Substitutions in a nanobody against an HPr family phosphocarrier

The target is an HPr family phosphocarrier protein from Desulfovibrionales.

Target sequence: MGEVQEKVIRVGNSLGLHARPAGKISQEAQRYAASITVHSCDMEADAKSILDLLSLAAPQGTELTLRAQGPDAGDAITGVSKLFEDMFGEDR

Starting nanobody, numbered sequentially along the chain: QVQLVESGGGLVQAGGSLRLSCAASGYIRSIYMMGWFRQAPGKEREGVAAMDGDEGIPLYADSVKGRFTISRDKGKNTVYLQMDSLKPEDTATYYCAADIEDYRGEEKMHWGQGTQVTVSS

In silico complex, binder last:
Amino acid sequence: MGEVQEKVIRVGNSLGLHARPAGKISQEAQRYAASITVHSCDMEADAKSILDLLSLAAPQGTELTLRAQGPDAGDAITGVSKLFEDMFGEDR
Amino acid sequence: QVQLVESGGGLVQAGGSLRLSCAASGYIRSIYMMGWFRQAPGKEREGVAAMDGDEGIPLYADSVKGRFTISRDKGKNTVYLQMDSLKPEDTATYYCAADIEDYRGEEKMHWGQGTQVTVSS
Repeated sequence: MGEVQEKVIRVGNSLGLHARPAGKISQEAQRYAASITVHSCDMEADAKSILDLLSLAAPQGTELTLRAQGPDAGDAITGVSKLFEDMFGEDR
Repeated sequence: QVQLVESGGGLVQAGGSLRLSCAASGYIRSIYMMGWFRQAPGKEREGVAAMDGDEGIPLYADSVKGRFTISRDKGKNTVYLQMDSLKPEDTATYYCAADIEDYRGEEKMHWGQGTQVTVSS
């Protein structure tokens, strides 16, 4: 269908992936038609699901792989990864 | 400081019901989300249900929709999970979790110690 794209990202904010970052990721991911998943070792989460994202329990410093597949996968990778780069708008 | 205490777990036959509760206590300014997660031995932790602090719509995992109901006691820092039509695959340790802002403005997830739910066939 669409091409698979991947990007390694890191949880940079000191508080990790708590509800507010998870909500921002889900809201951004839902803008795209692509399927978007976040991978941590043997775990994966649907980036469009707050519950899935929270289940990762990812603290600061966690390296994750963002994977998107679909017609807008490139835009999805760019949009979601920017949230990580901006530390979800948190000062630390 | 902040504590989450789960209760209501136990052993029940398939088709039965249980009600879990979780109370948050301590130095809490705001609770932005409370919810339930579960983990069976050898499996990934998964989200079950969650509810926003004030005006949120309940969220459910597909595997529990129609069977589980999350609710919150208005004015209390307590969340409930009514589990009906239980199946053996619901067997897991159930954890309460909440995204809590403490009095210093630090917002983070807090997790309970978990309560065991075992559903026998």

All structures and binding outcomes here are computed predictions, and none comes from an assay.

Q: Is the nanobody mutant D99E, in CDR3, predicted to bind better or worse than the starting design?

A: Neither, it is about the same. Binder D99 lies against target H18 and A19, hydrogen bonding to H18 and the A19 backbone. The longer glutamate keeps these contacts and reaches the target's R20 backbone, but binder E107 loses its salt bridge to R20. The changes may offset each other. The starting nanobody remains the working design.

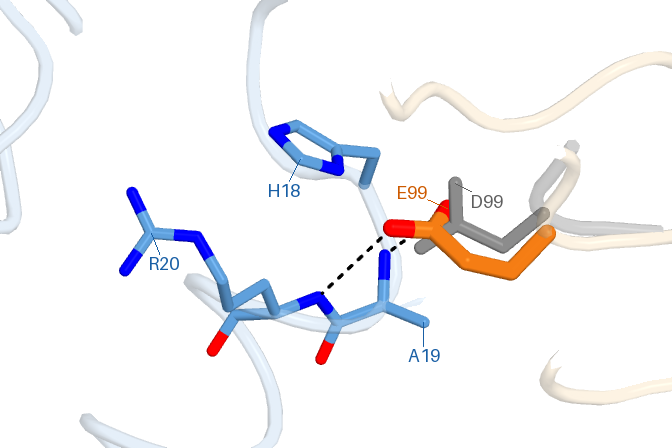
D99E beside target H18, A19 and R20, with the old side chain gray, the new one orange and target residues blue. Only one of the repeated predictions is pictured each time, with dashes for its possible hydrogen bonds; the discussion ignores those that don't recur across predictions.

Q: Does D99Y hurt predicted binding?

A: Yes, it does, and the mutant has no reliable docked structure. Target A19 and R20 begin a helix, where exposed backbone NH groups typically welcome a carboxylate. A bulky, neutral tyrosine probably cannot fill that role.

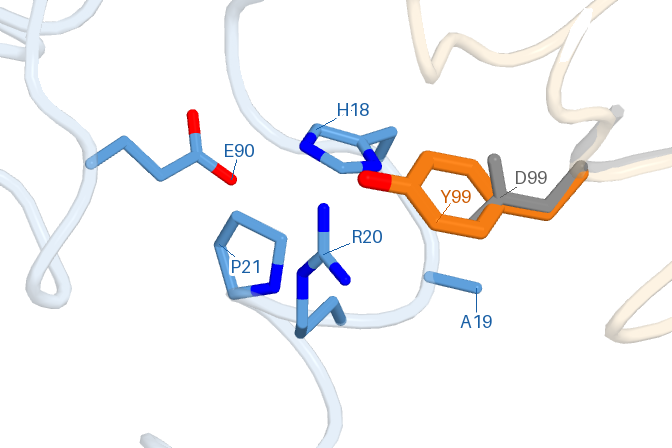
D99Y laid onto the earlier design's pose, near target H18, A19 and R20.

Q: Any predicted benefit from D99H with M109A, both in CDR3?

A: None, the pair is a liability. Histidine removes the same carboxylate, while alanine shortens a methionine that rests on target H18 and L54. The mutant cannot be placed with confidence, and either substitution could be responsible.

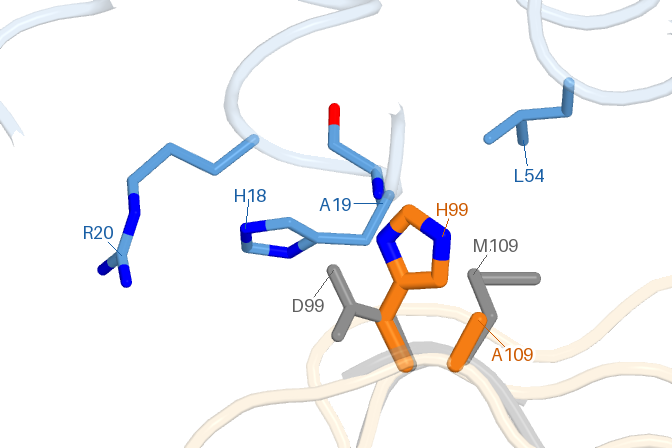
D99H and M109A laid onto the earlier design's pose, near target H18, A19, R20 and L54.

Q: Would E107H, also in CDR3, bind better or worse in the model?

A: Worse; predicted binding drops, and the mutant's position on the target is uncertain. Binder E107 touches target H18 and forms a salt bridge with R20. A mostly neutral histidine cannot supply that negative charge, which may explain the loss.

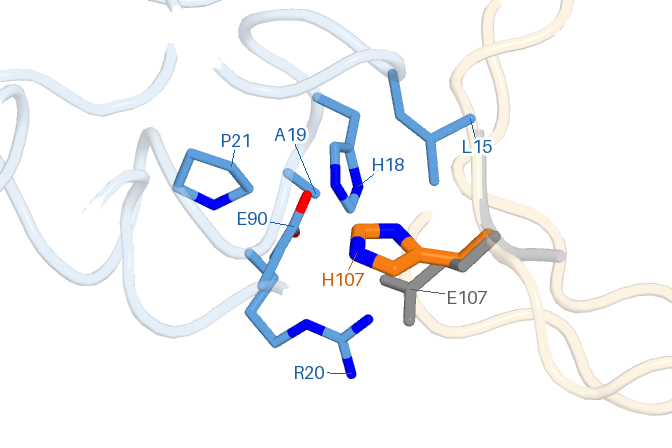
E107H laid onto the earlier design's pose, near target L15, H18 and R20.

Q: Does combining E107Q with M109F hurt computed binding?

A: Yes, and no dependable complex emerges. Glutamine keeps glutamate's shape but lacks its charge opposite target R20. Phenylalanine puts a rigid ring where flexible methionine meets target H18 and L54. Their separate effects are unknown.

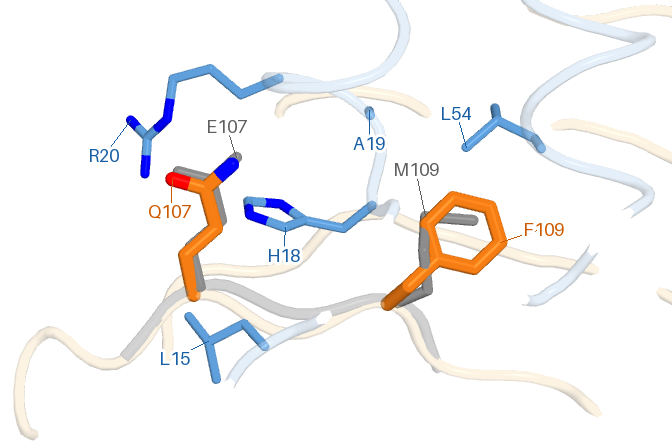
E107Q and M109F laid onto the earlier design's pose, near target H18, R20 and L54.

Q: Is any benefit expected from L59P in CDR2?

A: No benefit, no harm. Leucine touches target I50, whereas proline touches neighboring L51. One hydrophobic contact seems to stand in for the other, and the working design keeps its leucine.

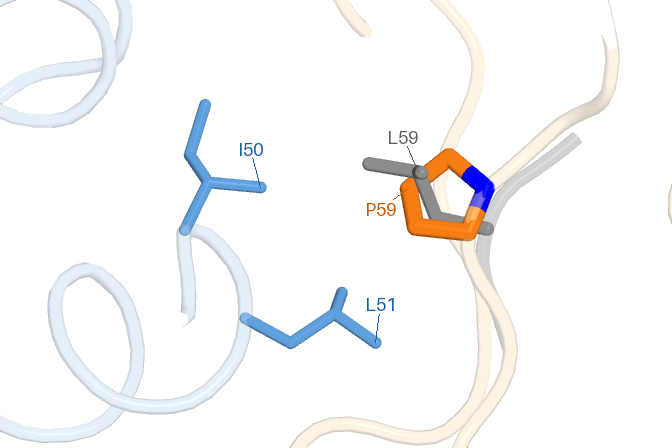
L59P beside target I50 and L51.

Q: Suppose I am considering D52Y, in CDR2. Is it predicted to bind better or worse?

A: Far better. Binder D52 has no consistent contact with the target. Tyrosine lies against target A19 and I50 and hydrogen bonds to the backbone of A19 and G23. Binder Y32 also gains contact with target A19, and L59 with target L51. The ring probably covers nonpolar surface that a short, charged aspartate leaves unused. This mutant becomes the working design.

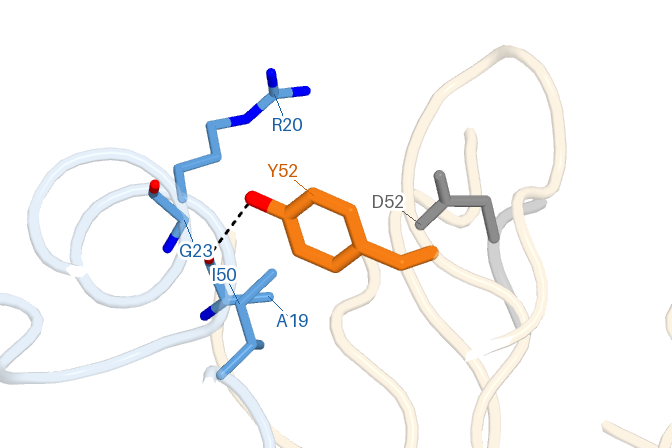
D52Y beside target A19, R20, G23 and I50.

Q: Do Y32N in CDR1 and L59F together hurt modelled binding?

A: Yes, severely. Binder Y32 covers target A19 and R20, but asparagine only grazes R20. At binder position 59, phenylalanine keeps target I50 and trades L51 for S26. Binder Y52 loses its hydrogen bond to target A19, E44 leaves target M43, and M109 leaves target H18. The disturbance is widespread and cannot be assigned to one substitution.

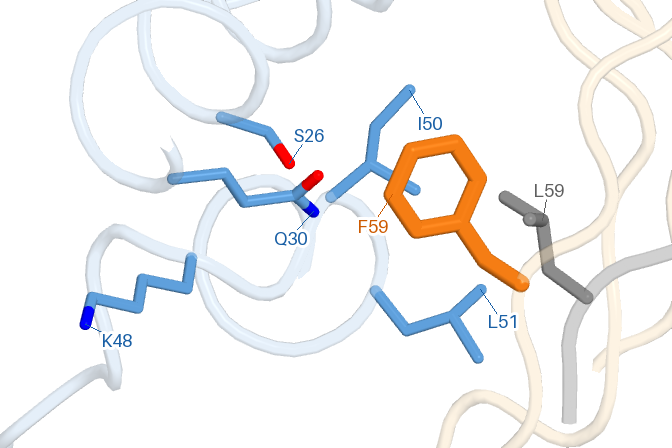
L59F beside target S26, I50 and L51.

Q: Any predicted gain from Y32H with D99I?

A: None. The pair is a major liability and yields no trustworthy binding arrangement. Histidine offers a smaller ring to target A19 and R20, and isoleucine's side chain cannot hydrogen bond to H18 or the A19 backbone. Either change could weaken this patch.

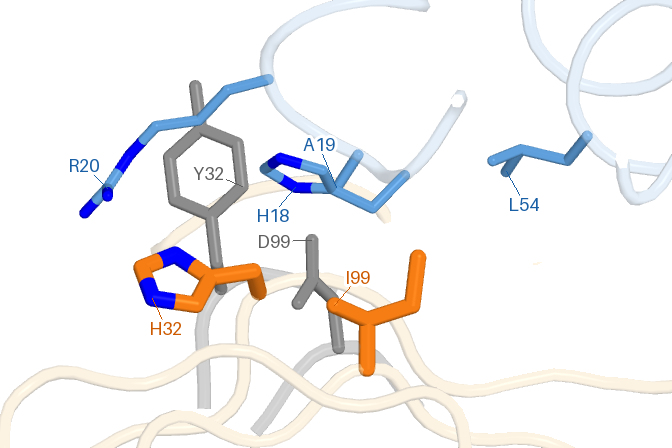
D99I and Y32H near target H18, A19 and R20.

Q: Is the mutant with M33S in CDR1 and E107R expected to bind better or worse?

A: Far worse, with no convincing placement on the target. In the working design, M33 touches target A19 and L54, which a small, polar serine is poorly suited to cover. Arginine at binder position 107 brings a positive charge toward target R20. Both are plausible causes.

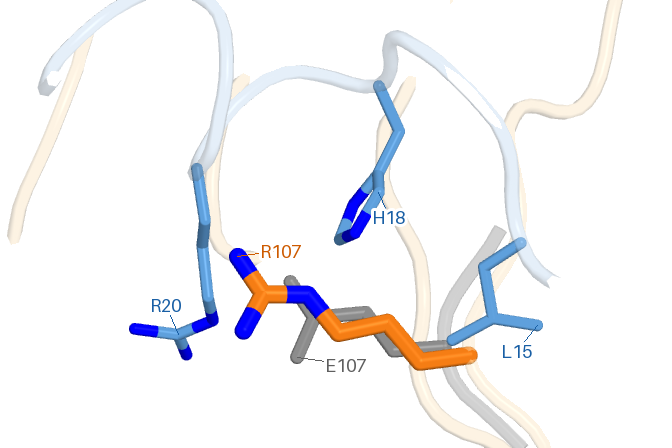
E107R laid onto the earlier design's pose, near target L15, H18 and R20.

Q: Does E107R alone hurt predicted binding?

A: Yes, though less than the pair does. Arginine still touches target H18, but the salt bridge and packing with R20 disappear, and binder Y32 loses target A19 and R20. As with histidine, removing the negative charge appears costly. The deeper drop in the double mutant suggests that M33S adds harm of its own.

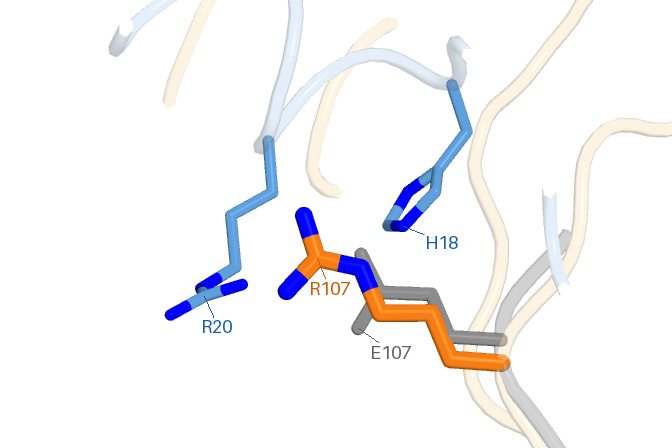
E107R beside target H18 and R20.

Q: Any computed benefit from Y32L with D99S?

A: None; binding is predicted to fall. Leucine keeps target A19 but misses R20. Serine keeps the hydrogen bond to the A19 backbone but loses target H18. Binder E107 gains hydrogen bonds to target H18 and A19, while M33 loses A19. The new bonds apparently cannot make up for the two shorter reaches.

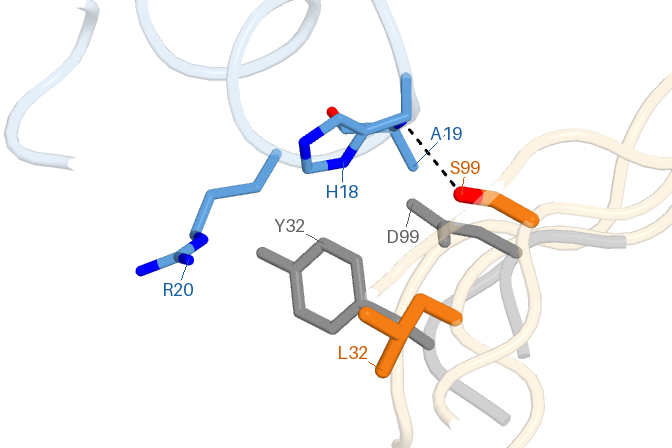
D99S and Y32L beside target H18, A19 and R20.

Q: Would Y52R be predicted to bind better or worse than the working design?

A: Worse. Arginine makes no lasting target contact, giving up tyrosine's interactions with target A19, G23 and I50. Binder L59 also loses target L51, although M33 picks up target I50 and D99 bonds to the target's R20 backbone. A long, charged side chain seems a poor replacement for a ring here.

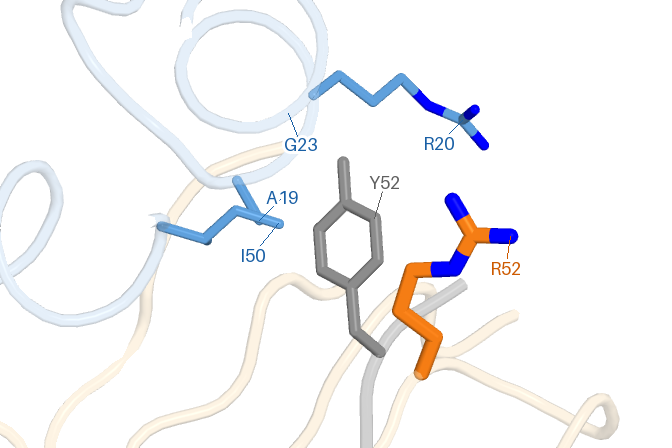
Y52R near target A19, R20, G23 and I50.

Q: Do Y52D and E55D, both in CDR2, hurt expected binding?

A: Yes, greatly. Restoring aspartate at binder position 52 removes the tyrosine's contacts. Binder Y32 loses target A19 and R20, and L59 loses target L51. Binder position 55 has no stable contact with either side chain. Undoing D52Y is probably the main cause, though E55D is not tested alone.

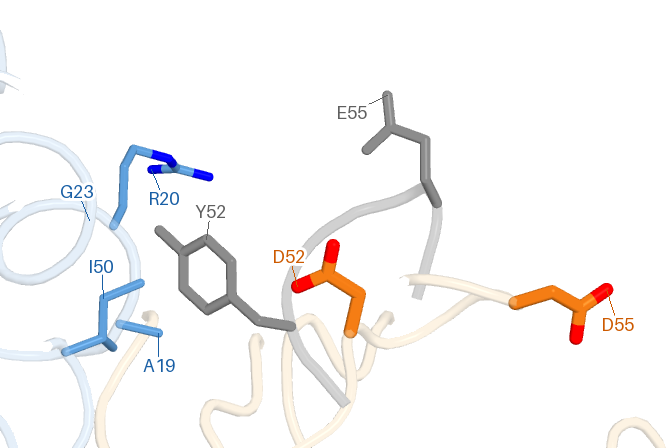
Y52D and E55D with target A19, R20, G23 and I50.

Q: Any predicted benefit from Y32V?

A: None, it is a liability. Valine touches target A19 and R20 just as tyrosine does, so the contacts do not explain the drop. The larger ring may simply cover these residues more fully.

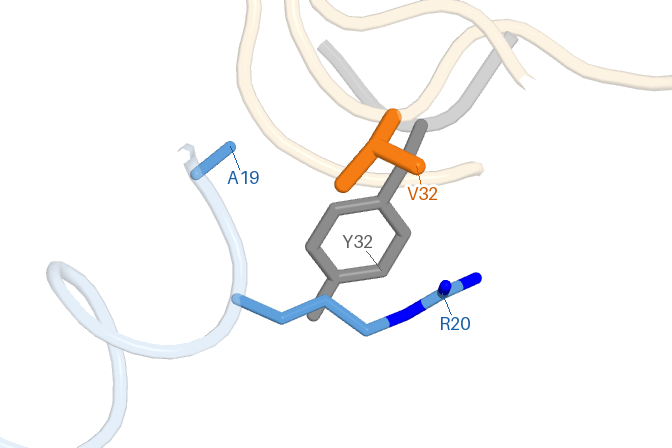
Y32V beside target A19 and R20.

Q: If I am choosing whether to order M33F with D99E, is it predicted to bind better or worse?

A: Better; modelled binding improves. Phenylalanine keeps methionine's contacts with target A19 and L54 and adds L51. Glutamate keeps aspartate's bonds and adds one to the target's R20 backbone, while binder Y52 lets go of target A19. Fuller hydrophobic packing by F33 is a plausible cause, but D99E made no difference only in the starting design and could contribute here. Both substitutions enter the working design.

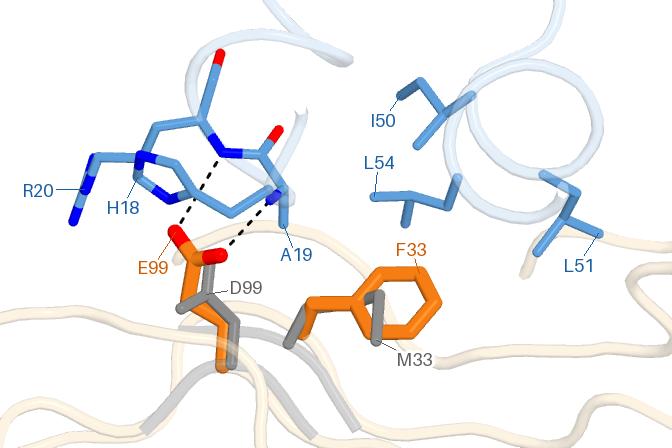
D99E and M33F beside target H18, A19, R20, I50, L51 and L54.

Q: Does F33Y with Y52I hurt computed binding?

A: Yes. Binder Y33 keeps target A19, L51 and L54, but brings a hydroxyl into hydrophobic surroundings. Binder I52 keeps target I50 and loses G23. The working design's salt bridge between binder E106 and target R92 also disappears. The added hydroxyl, the missing ring or both may be responsible.

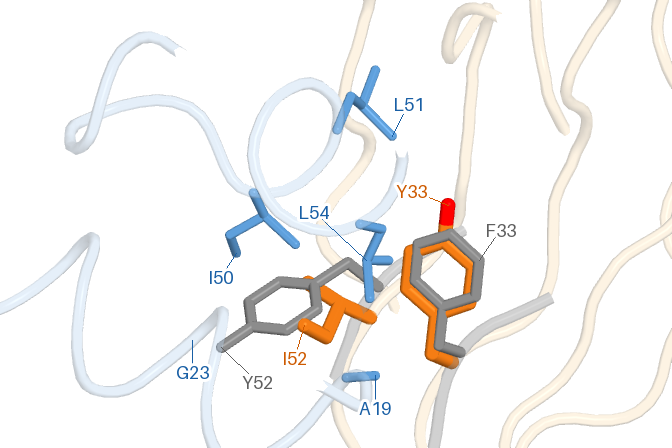
F33Y and Y52I beside target A19, G23, I50, L51 and L54.

Q: Any modelled benefit from Y32E with A50Y in CDR2?

A: None. Predicted binding falls sharply, and the mutant cannot be docked reliably. Glutamate might seem suited to target R20, but it sacrifices the ring that covers R20 and A19. Binder A50 only brushes target L51, and a tyrosine there may be too bulky. Neither effect is isolated.

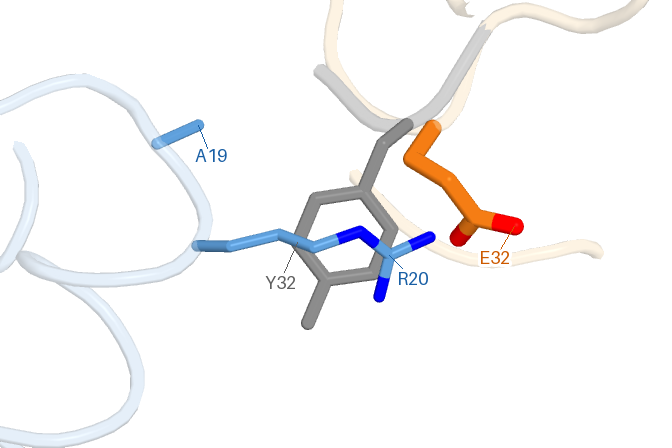
Y32E laid onto the earlier design's pose, near target A19 and R20.

Q: Is Y32N with M109I predicted to bind better or worse?

A: Far worse. Neither new side chain holds a contact, so Y32's packing against target A19 and R20 and M109's against target H18 are gone. Binder E99 and E107 lose contacts with target R20, and E106 loses its salt bridge to target R92. Binder Y52 regains target A19, evidently too little to compensate. Both mutants containing Y32N fare badly, but each carries another substitution.

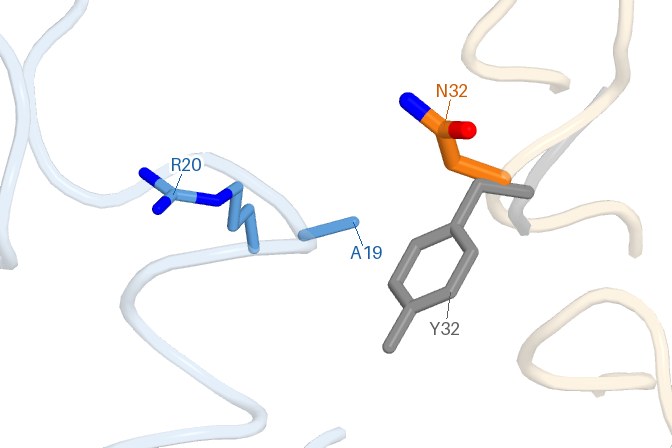
Y32N near target A19 and R20.

The best design overall carries D52Y, M33F and D99E. It has a confidently modelled interface and is predicted to bind far better than the starting nanobody.

Final sequence: QVQLVESGGGLVQAGGSLRLSCAASGYIRSIYFMGWFRQAPGKEREGVAAMYGDEGIPLYADSVKGRFTISRDKGKNTVYLQMDSLKPEDTATYYCAAEIEDYRGEEKMHWGQGTQVTVSS

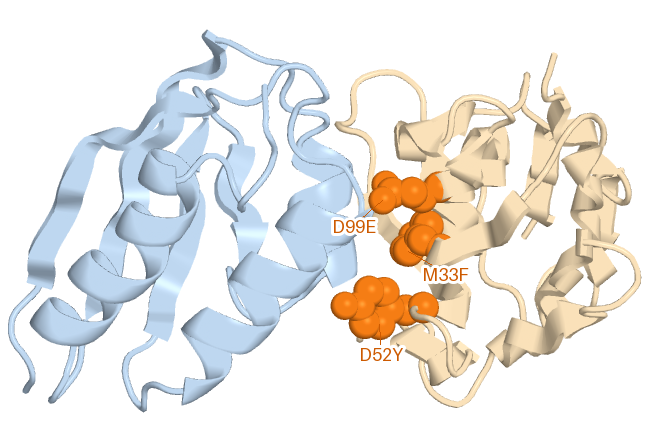
The whole final complex, with the target pale blue, the binder pale orange and the side chains that differ from the start as orange spheres.

The predictions favor hydrophobic and aromatic side chains over target A19, G23, I50, L51 and L54. Tyrosine at binder position 52, against target G23 and I50, gives the clearest single gain. Phenylalanine at binder position 33 spans target A19, L51 and L54, and tyrosine at 32 covers target A19 and R20. Binder position 59 accepts leucine or proline, at least in the starting design.

Around target H18, A19 and R20, the predictions favor acidic side chains: aspartate or glutamate at binder position 99 for hydrogen bonds to H18 and the helix backbone, and glutamate at 107 to pair with R20. Binder M109, against target H18, is worth keeping, though it is only ever changed alongside another residue. Binder E106 meets target L15 and R92, and framework residues F37 and E44 meet target L54 and S55, and M43, respectively, but these positions are untested.

The predictions argue against removing the negative charge at binder positions 99 or 107, putting a charged residue at 52, or shrinking the side chain at 33. Replacing Y32 also looks unwise, since every mutant that does so is predicted to bind worse.